Target, an outer membrane protein beta-barrel domain-containing protein from Alteromonadales: MMKKTLLALVLAGTSFASQANWQAGVGYVNLSDSEGGDSISLNALVGSLGYKFKTGDNFYLVPELRLGTGVGDDELYGAKIEVESFTALSLRGQYDLESGLYIYGAPSYANLEVKASAYGESASEDEWEFGLGGGVGYNFSNAMLAELSYEQFDGVDVVSLAVKFDF

Starting nanobody, numbered sequentially along the chain: DVQLVESGGGLVQPGGSLRLSCAASGDTFRIFSMGWYRQAPGKQRELVATIIGPAVIHYADSVKGRFTISRDNAKNTVYLQMNSLRPEDTAVYYCNAMVIRPFSGLGSYWGQGTLVTVSS

Here is the predicted structure of the unmutated complex.
């Protein structure tokens, strides 16, 4: 009884540890919009958590959650604009290359909340929007990766640089 | 979207007065501020006056005491009463509305402009 239970726990633990299916990270994100000669650029720190499901040869589906908050601000016509929060749900299709490189594409559904302030008044608004993007990454150590990404949500371009950790 | 329509520009003698109107329509619930900018030939567009949030008003120093901005909340309309006009007030006057729309046009909306000429 105890030996079979212990063997099952060892086999389950060994299977989990040998696959490293979870992926978490932190990234620096730039969100920019340029319309009609006006431009705005906002920055955020974003944490991520995803799970890699192997679905083919070197191919993974990776549901991912991202949560972030703004860093700094920008100014447009005397109003200070800043990110309050960023939330994204993504489903990545990831392809691993032989050299530790990978590429991916992903549809996403994201919420961006921004705050505008001027002359002692402020207001915040949030909006959900679909986006499409992708990126390239590199496994530069046993469990650590660097990732560069580009996404587009309607009129907003999102460029990200992240460090991620498999476990 | 927000659409802005200006009216009230024209030709006036120095010392005269004009009243500009700007009517906002569309998704006006998200408007953070409304106001007036102007652009003279060969110059950058500059702030004239703005109403921010419920009641905060800011004027450029060059128009303070001569221009008055006001709002009719029921009509989503902003007015600029311009008194004691000078030749240097000659410009195209633009209505502006600042809105908060994170993905769908974050920033500002502009009207097409109305010309004000102050000349003898």
């Amino acid at each position: 009884m105890m030996k079979k239970t212990l063997l099952a726990l060892v086999l389950a633990g060994t299977s989990f540890a040998s696959q490293a299916n979870w992926q978490a990270g932190v990234g620096y994100v730039n969100l920019s919009d340029s319309e009609g000669g006006d431009s705005i650029s906002l920055n955020a720190l974003v944490g991520s958590l995803g799970y890699k499901f192997k679905t083919g040869d070197n191919f993974y589906l990776v549901p991912e959650l991202r949560l972030g908050t703004g860093v700094g601000d920008d100014e447009l016509y005397g109003a200070k604009i800043e990110v309050e929060s960023f939330t994204a749900l993504s489903l990545r299709g990831q392809y691993d290359l032989e050299s530790g490189l990978y590429i991916y594409g992903a549809p996403s559904y994201a919420n961006l909340e921004v705050k505008a302030s001027a002359y002692g008044e402020s207001a915040s608004e949030d909006e959900w929007e679909f986006g499409l993007g992708g990126g390239v990454g590199y496994n530069f150590s046993n469990a650590m990766l660097a990732e560069l990404s580009y996404e587009q949500f309607d009129g907003v371009d999102v460029v990200s640089l992240a460090v991620k950790f498999d476990f | 979207d927000v659409q802005l329509v200006e009216s009230g520009g024209g030709l006036v003698q120095p010392g005269g007065s004009l009243r500009l109107s700007c009517a906002a329509s569309g998704d006006t619930f998200r408007i953070f501020s409304m106001g007036w900018y102007r652009q003279a030939p060969g110059k950058q567009r500059e702030l004239v006056a703005t109403i921010i949030g419920p009641a905060v008003i800011h004027y450029a120093d060059s128009v303070k005491g001569r221009f008055t901005i006001s709002r009719d909340n029921a009509k989503n309309t902003v007015y600029l009463q311009m008194n004691s006009l000078r030749p240097e007030d000659t410009a195209v006057y633009y209505c502006n509305a600042m809105v908060i729309r994170p993905f769908s046009g974050l920033g500002s909306y502009w009207g097409q402009g109305t010309l004000v000429t102050v000349s003898s």

The site lay mainly on the target's strands, where hydrophobic side chains mixed with acidic ones, and included the loop residues Tyr77 and Tyr119. All structures and binding outcomes were computed, and none was measured. Each design was compared with the template, the best nanobody up to that point.

Design 1 changed Met98 to Leu in CDR3, where methionine touched target Leu76 and Tyr77. It came out ahead in the prediction and became the template. Leucine retained only Leu76, while binder Leu106 reached target Ile81. The shorter, branched side chain may have suited this hydrophobic patch better.

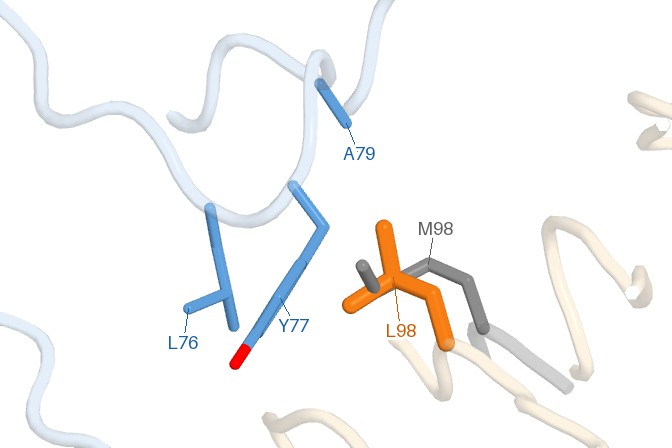
Met98 to Leu near target Leu76, Tyr77 and Ala79, with the old side chain gray, the new one orange and target residues blue. In every panel, a dashed line is a polar contact in that particular model; the text counts only contacts that most of the models share.

Design 2 combined Ile100 to Asp, Pro102 to Lys and Tyr109 to Ala. Ile100 had rested against target Ala116, Ala123 and Glu125, Pro102 against Leu112, Val114 and Glu125 through Glu127, and Tyr109 against Glu35. The model judged binding far less likely and found no reliable placement for the nanobody. Putting charges on partly nonpolar surface may have contributed, but the mutations could not be separated.

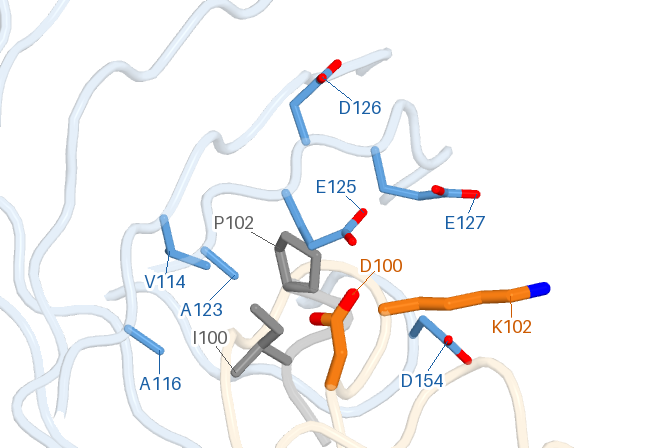
Ile100 to Asp and Pro102 to Lys near target Val114, Ala116 and Glu125.

Design 3 took Ile52 to Arg in CDR2, replacing a side chain that lay against target Tyr119 and Glu121. The modelled interaction got weaker. Arginine only grazed target Glu121, Ser122 and Ala123, forming no salt bridge. Nonpolar contact with the tyrosine apparently mattered more than an opposite charge near the glutamate.

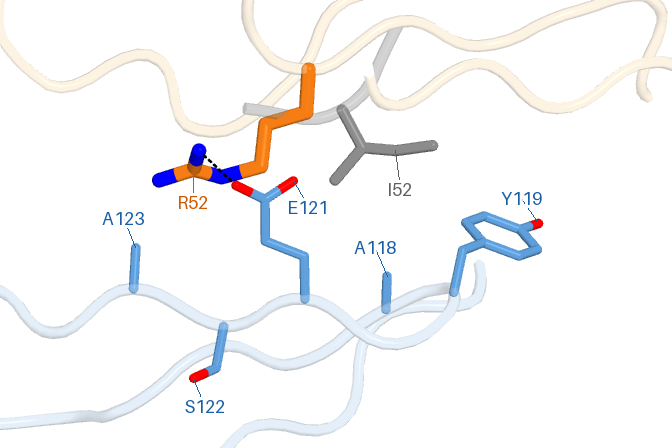
Ile52 to Arg near target Tyr119, Glu121 and Ala123.

Design 4 mutated Gly53 to Tyr, at a CDR2 position with no lasting target contact. The prediction hardly moved, and the template stayed. Tyrosine found no steady partner either, which probably explained why its bulk was tolerated.

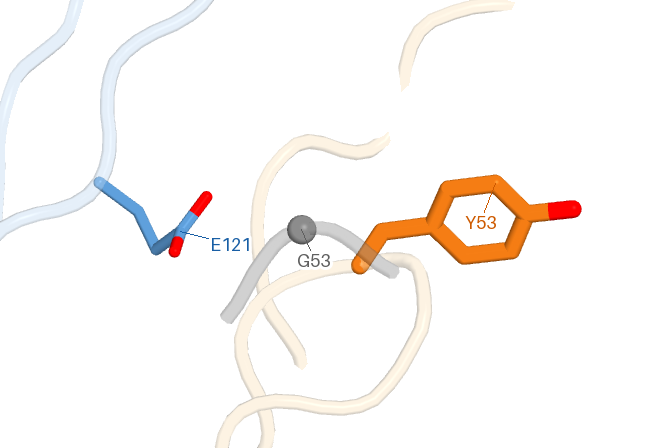
Gly53 to Tyr near target Glu121.

In design 5, CDR3 Ser108, which touched target Leu76 and Tyr77, went to Leu. Predicted binding was essentially unchanged, and the mutation was not kept. Leucine met only Tyr77, so the extra hydrophobic bulk seemed to offer nothing.

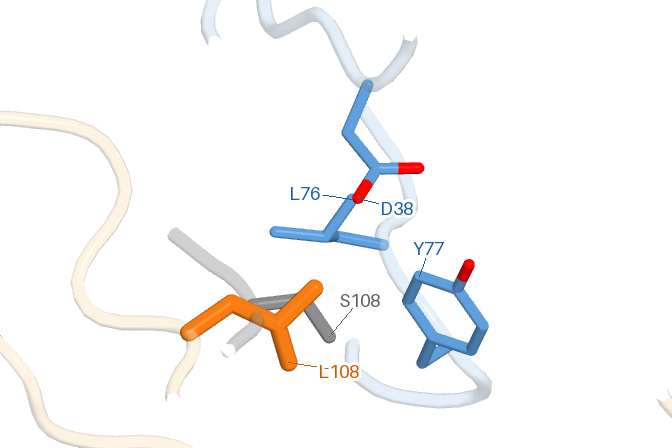
Ser108 to Leu near target Asp38, Leu76 and Tyr77.

Design 6 tested Pro102 to Lys alone, removing the ring that lay across target Leu112, Val114 and Glu125 through Glu127. It fell behind in the prediction. Lysine formed salt bridges with target Glu129 and Asp154 but left the leucine and valine, and binder Phe103 lost its backbone hydrogen bond to target Glu127. In this template, the ion pairs apparently could not replace proline's fit and rigidity.

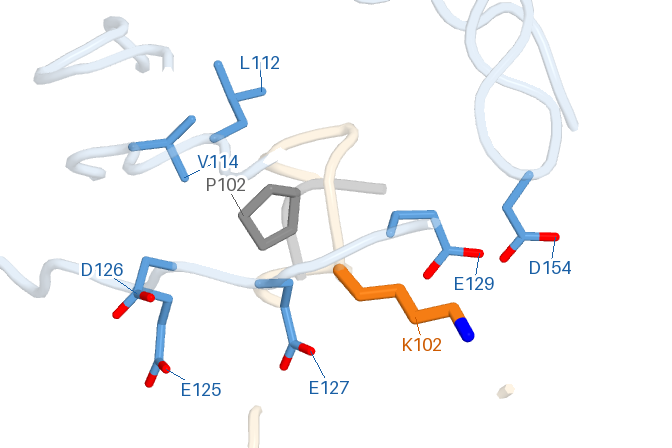
Pro102 to Lys near target Leu112, Val114, Glu129 and Asp154.

Design 7 changed Phe103 to Val in CDR3. Phenylalanine had sat among target Ala110 through Leu112, Glu127 through Glu129, Phe153 and Val156. By the model, the variant was less likely to bind. Valine reached only Glu129, Phe153 and Val156, and was probably too small to cover this largely hydrophobic patch.

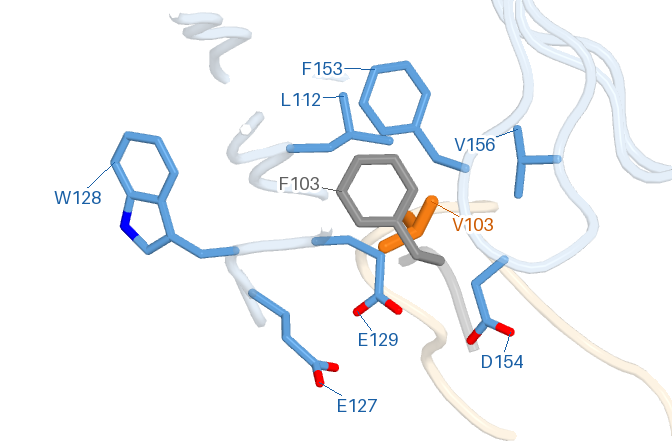
Phe103 to Val near target Leu112, Glu129, Phe153 and Val156.

Design 8 joined Ile52 to Val, Arg101 to Lys and Phe103 to Trp. Ile52 had touched target Tyr119 and Glu121, Arg101 had brushed Glu127, and Phe103 had occupied the patch around Leu112 and Phe153. The modelled interaction got stronger, and all three mutations entered the template. Val52 preserved the isoleucine's contacts, and Lys101 formed salt bridges with target Glu127 and Asp154. Trp103 extended to target Phe86 and hydrogen-bonded to the Glu127 backbone. Both the larger ring and the ion pairs could have helped, but no mutation was isolated.

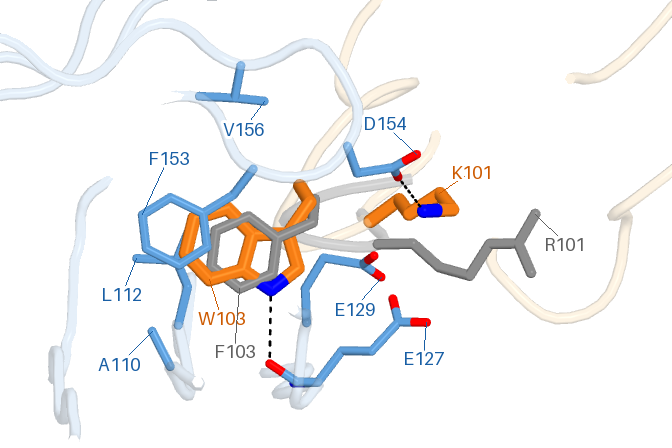
Phe103 to Trp and Arg101 to Lys near target Leu112, Glu127, Phe153 and Asp154.

Design 9 introduced His58 to Met, Trp103 to Ile and Ser108 to Arg, whose original side chains touched target Tyr119, the Phe153 patch and Tyr77, respectively. It came out far behind in the prediction. The nanobody shifted: Met58 met target Tyr77, Arg108 paired with Asp38, and Ile103 lacked the contacts with Phe86 and Ala110. Binder Phe32 also left target Ala116. Losing the aromatic ring was one plausible cause, as with valine.

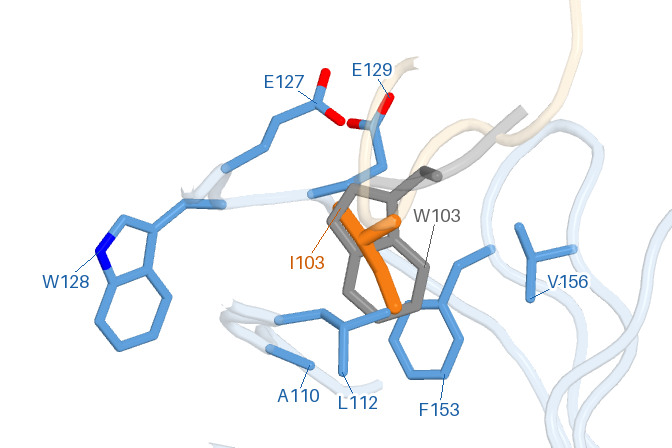
Trp103 to Ile near target Ala110, Leu112 and Phe153.

Design 10 comprised Pro102 to Lys, Trp103 to Phe and Ser108 to Ala. The old residues touched the target around Val114, Phe153 and Tyr77, respectively. The model rated it level with the template, which was retained. Lys102 touched only target Glu127, Phe103 covered much of the tryptophan's patch, and Ala108 met Leu76 and Tyr77. The contacts did not explain why lysine was tolerated in this combination.

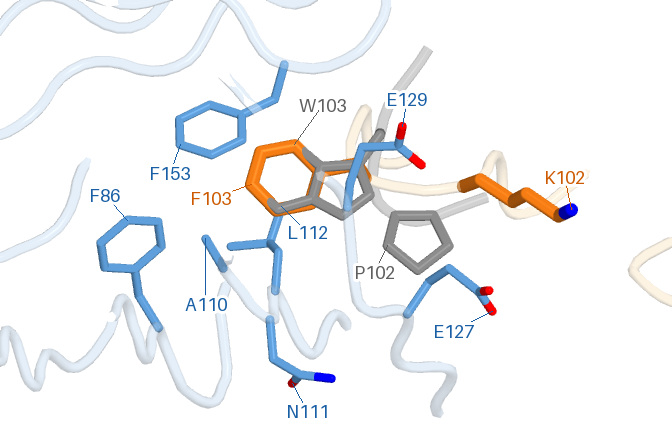
Trp103 to Phe and Pro102 to Lys near target Phe86, Leu112, Glu127 and Phe153.

Design 11 took Ile100 to Thr, shortening a side chain that spanned target Ala116, Ala123 and Glu125. The modelled interaction was about as strong as before, and isoleucine stayed. Threonine held only Ala116, suggesting that a smaller, uncharged residue sufficed there.

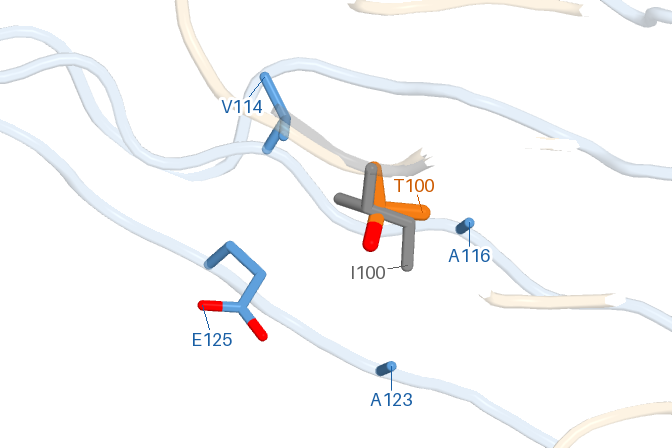
Ile100 to Thr near target Ala116, Ala123 and Glu125.

Design 12 mutated Phe29 to Ser in CDR1, where phenylalanine had no persistent target contact. This variant was more likely to bind, by the model, and became the template. Serine also stayed clear of the target. However, neighboring binder Arg30 gained a salt bridge to target Glu125 and a hydrogen bond to the Asp126 backbone, while binder Lys101 lost its salt bridges. The benefit was presumably indirect, perhaps through the shape of CDR1.

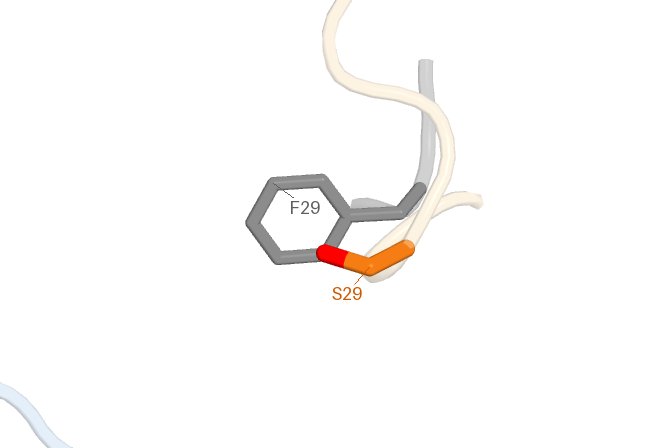
Phe29 to Ser, with no target residue near enough to draw.

Design 13 combined Val52 to Lys, Gly53 to Arg and Trp103 to Ile. Val52 had lain against target Tyr119 and Glu121, Gly53 had skimmed Glu121, and Trp103 had covered the Phe153 patch, now including Leu31. The modelled interaction got much weaker, and no dependable arrangement of the complex emerged. A long, charged residue at 52 and a nonaromatic one at 103 had each been unfavorable alone, so both may have contributed.

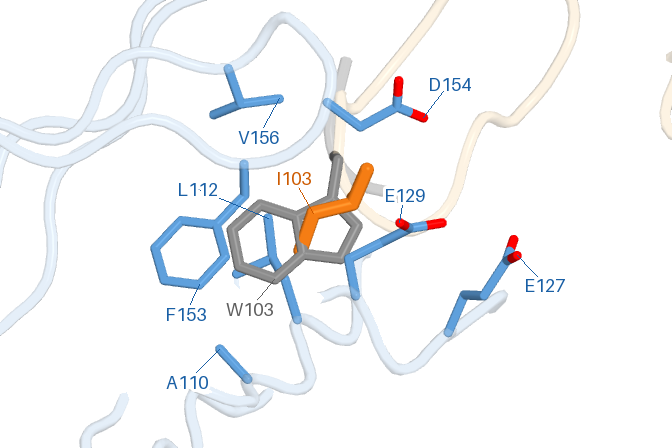
Trp103 to Ile near target Leu112, Glu127 and Phe153.

Design 14 brought together His58 to Asn, Gly107 to Ile and Ser108 to Ala. His58 had touched target Tyr119 and Ser108 target Tyr77, while Gly107 had no regular partner. The prediction put it ahead, making it the template. Asn58 added a hydrogen bond to Tyr119, Ile107 lightly touched target Glu35 and Leu76, and Ala108 stayed against Tyr77. The hydrogen bond was a plausible contributor, though credit could not be assigned to one mutation.

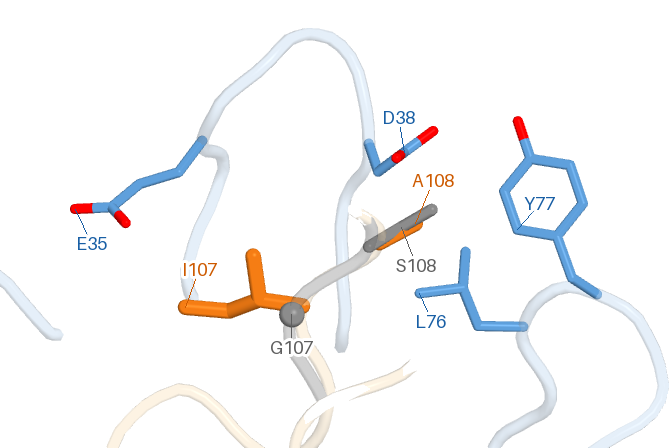
Ser108 to Ala and Gly107 to Ile near target Glu35, Leu76 and Tyr77.

Design 15 changed Pro54 to Phe in CDR2, where proline touched target Glu121. The model found no real difference, and the template stood. Phenylalanine made no steady target contact, implying that the proline's contact counted for little.

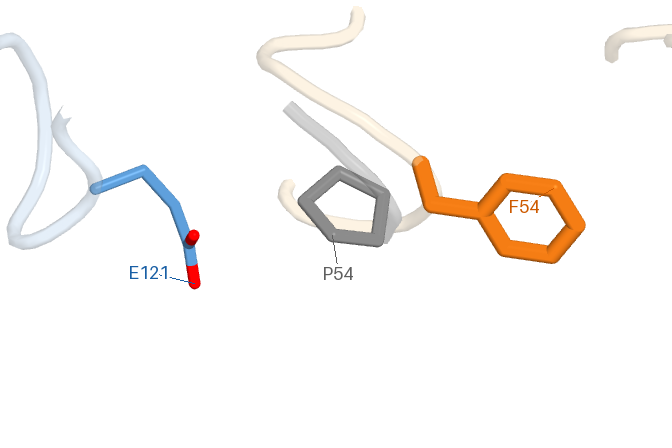
Pro54 to Phe near target Glu121.

Design 16 took Gly105 to Met in CDR3, where glycine had only grazed target Ile40, Leu42, Ile81 and Val114. It drew even in the prediction and was not adopted. Methionine lay against target Leu31 through Asp33, Ile40, Leu42 and Val156. Binder Trp103 lost target Leu31 and binder Ser104 its hydrogen bond to target Asp33, so gains and losses may have cancelled.

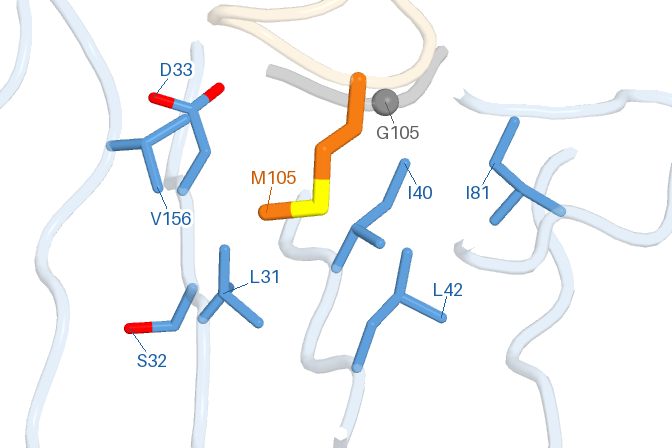
Gly105 to Met near target Leu31, Asp33, Ile40 and Leu42.

Design 14 was the best overall, far ahead of the starting nanobody in the prediction and with a confidently modelled interface. It carried Phe29 to Ser, Ile52 to Val, His58 to Asn, Met98 to Leu, Arg101 to Lys, Phe103 to Trp, Gly107 to Ile and Ser108 to Ala.

Its sequence was: DVQLVESGGGLVQPGGSLRLSCAASGDTSRIFSMGWYRQAPGKQRELVATIVGPAVINYADSVKGRFTISRDNAKNTVYLQMNSLRPEDTAVYYCNALVIKPWSGLIAYWGQGTLVTVSS

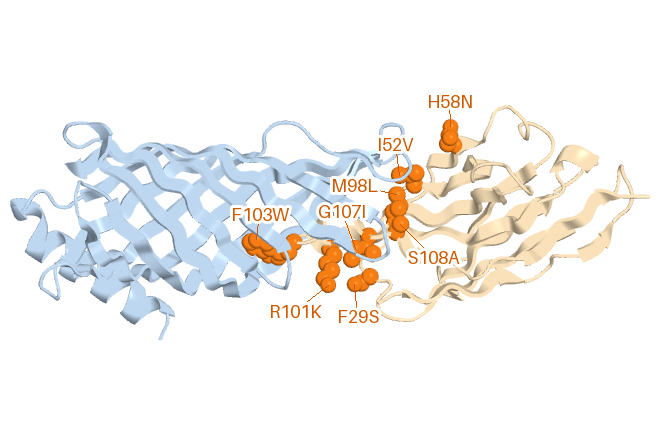
The final complex, with the target pale blue, the binder pale orange and side chains differing from the start as orange spheres.

The predictions favored a large aromatic residue at binder position 103, against target Leu112 and Phe153, with proline the safer choice at 102. Target Tyr119 was suited by a compact hydrophobic residue at 52 and a hydrogen-bonding one at 58, and target Leu76 and Tyr77 by leucine at 98. Binder Phe32 against target Ala116 through Ala118 and binder Arg30 against the acidic Glu125 and Glu127 also carried the modelled interface, though neither was varied. Serine was preferred to phenylalanine at binder position 29. Extra bulk at 53, 54, 105 or 108 brought no predicted gain by itself. The model disfavored aliphatic residues at 103 and long basic ones at 52, and, despite the acidic site, generally penalized trading close nonpolar contact for charge.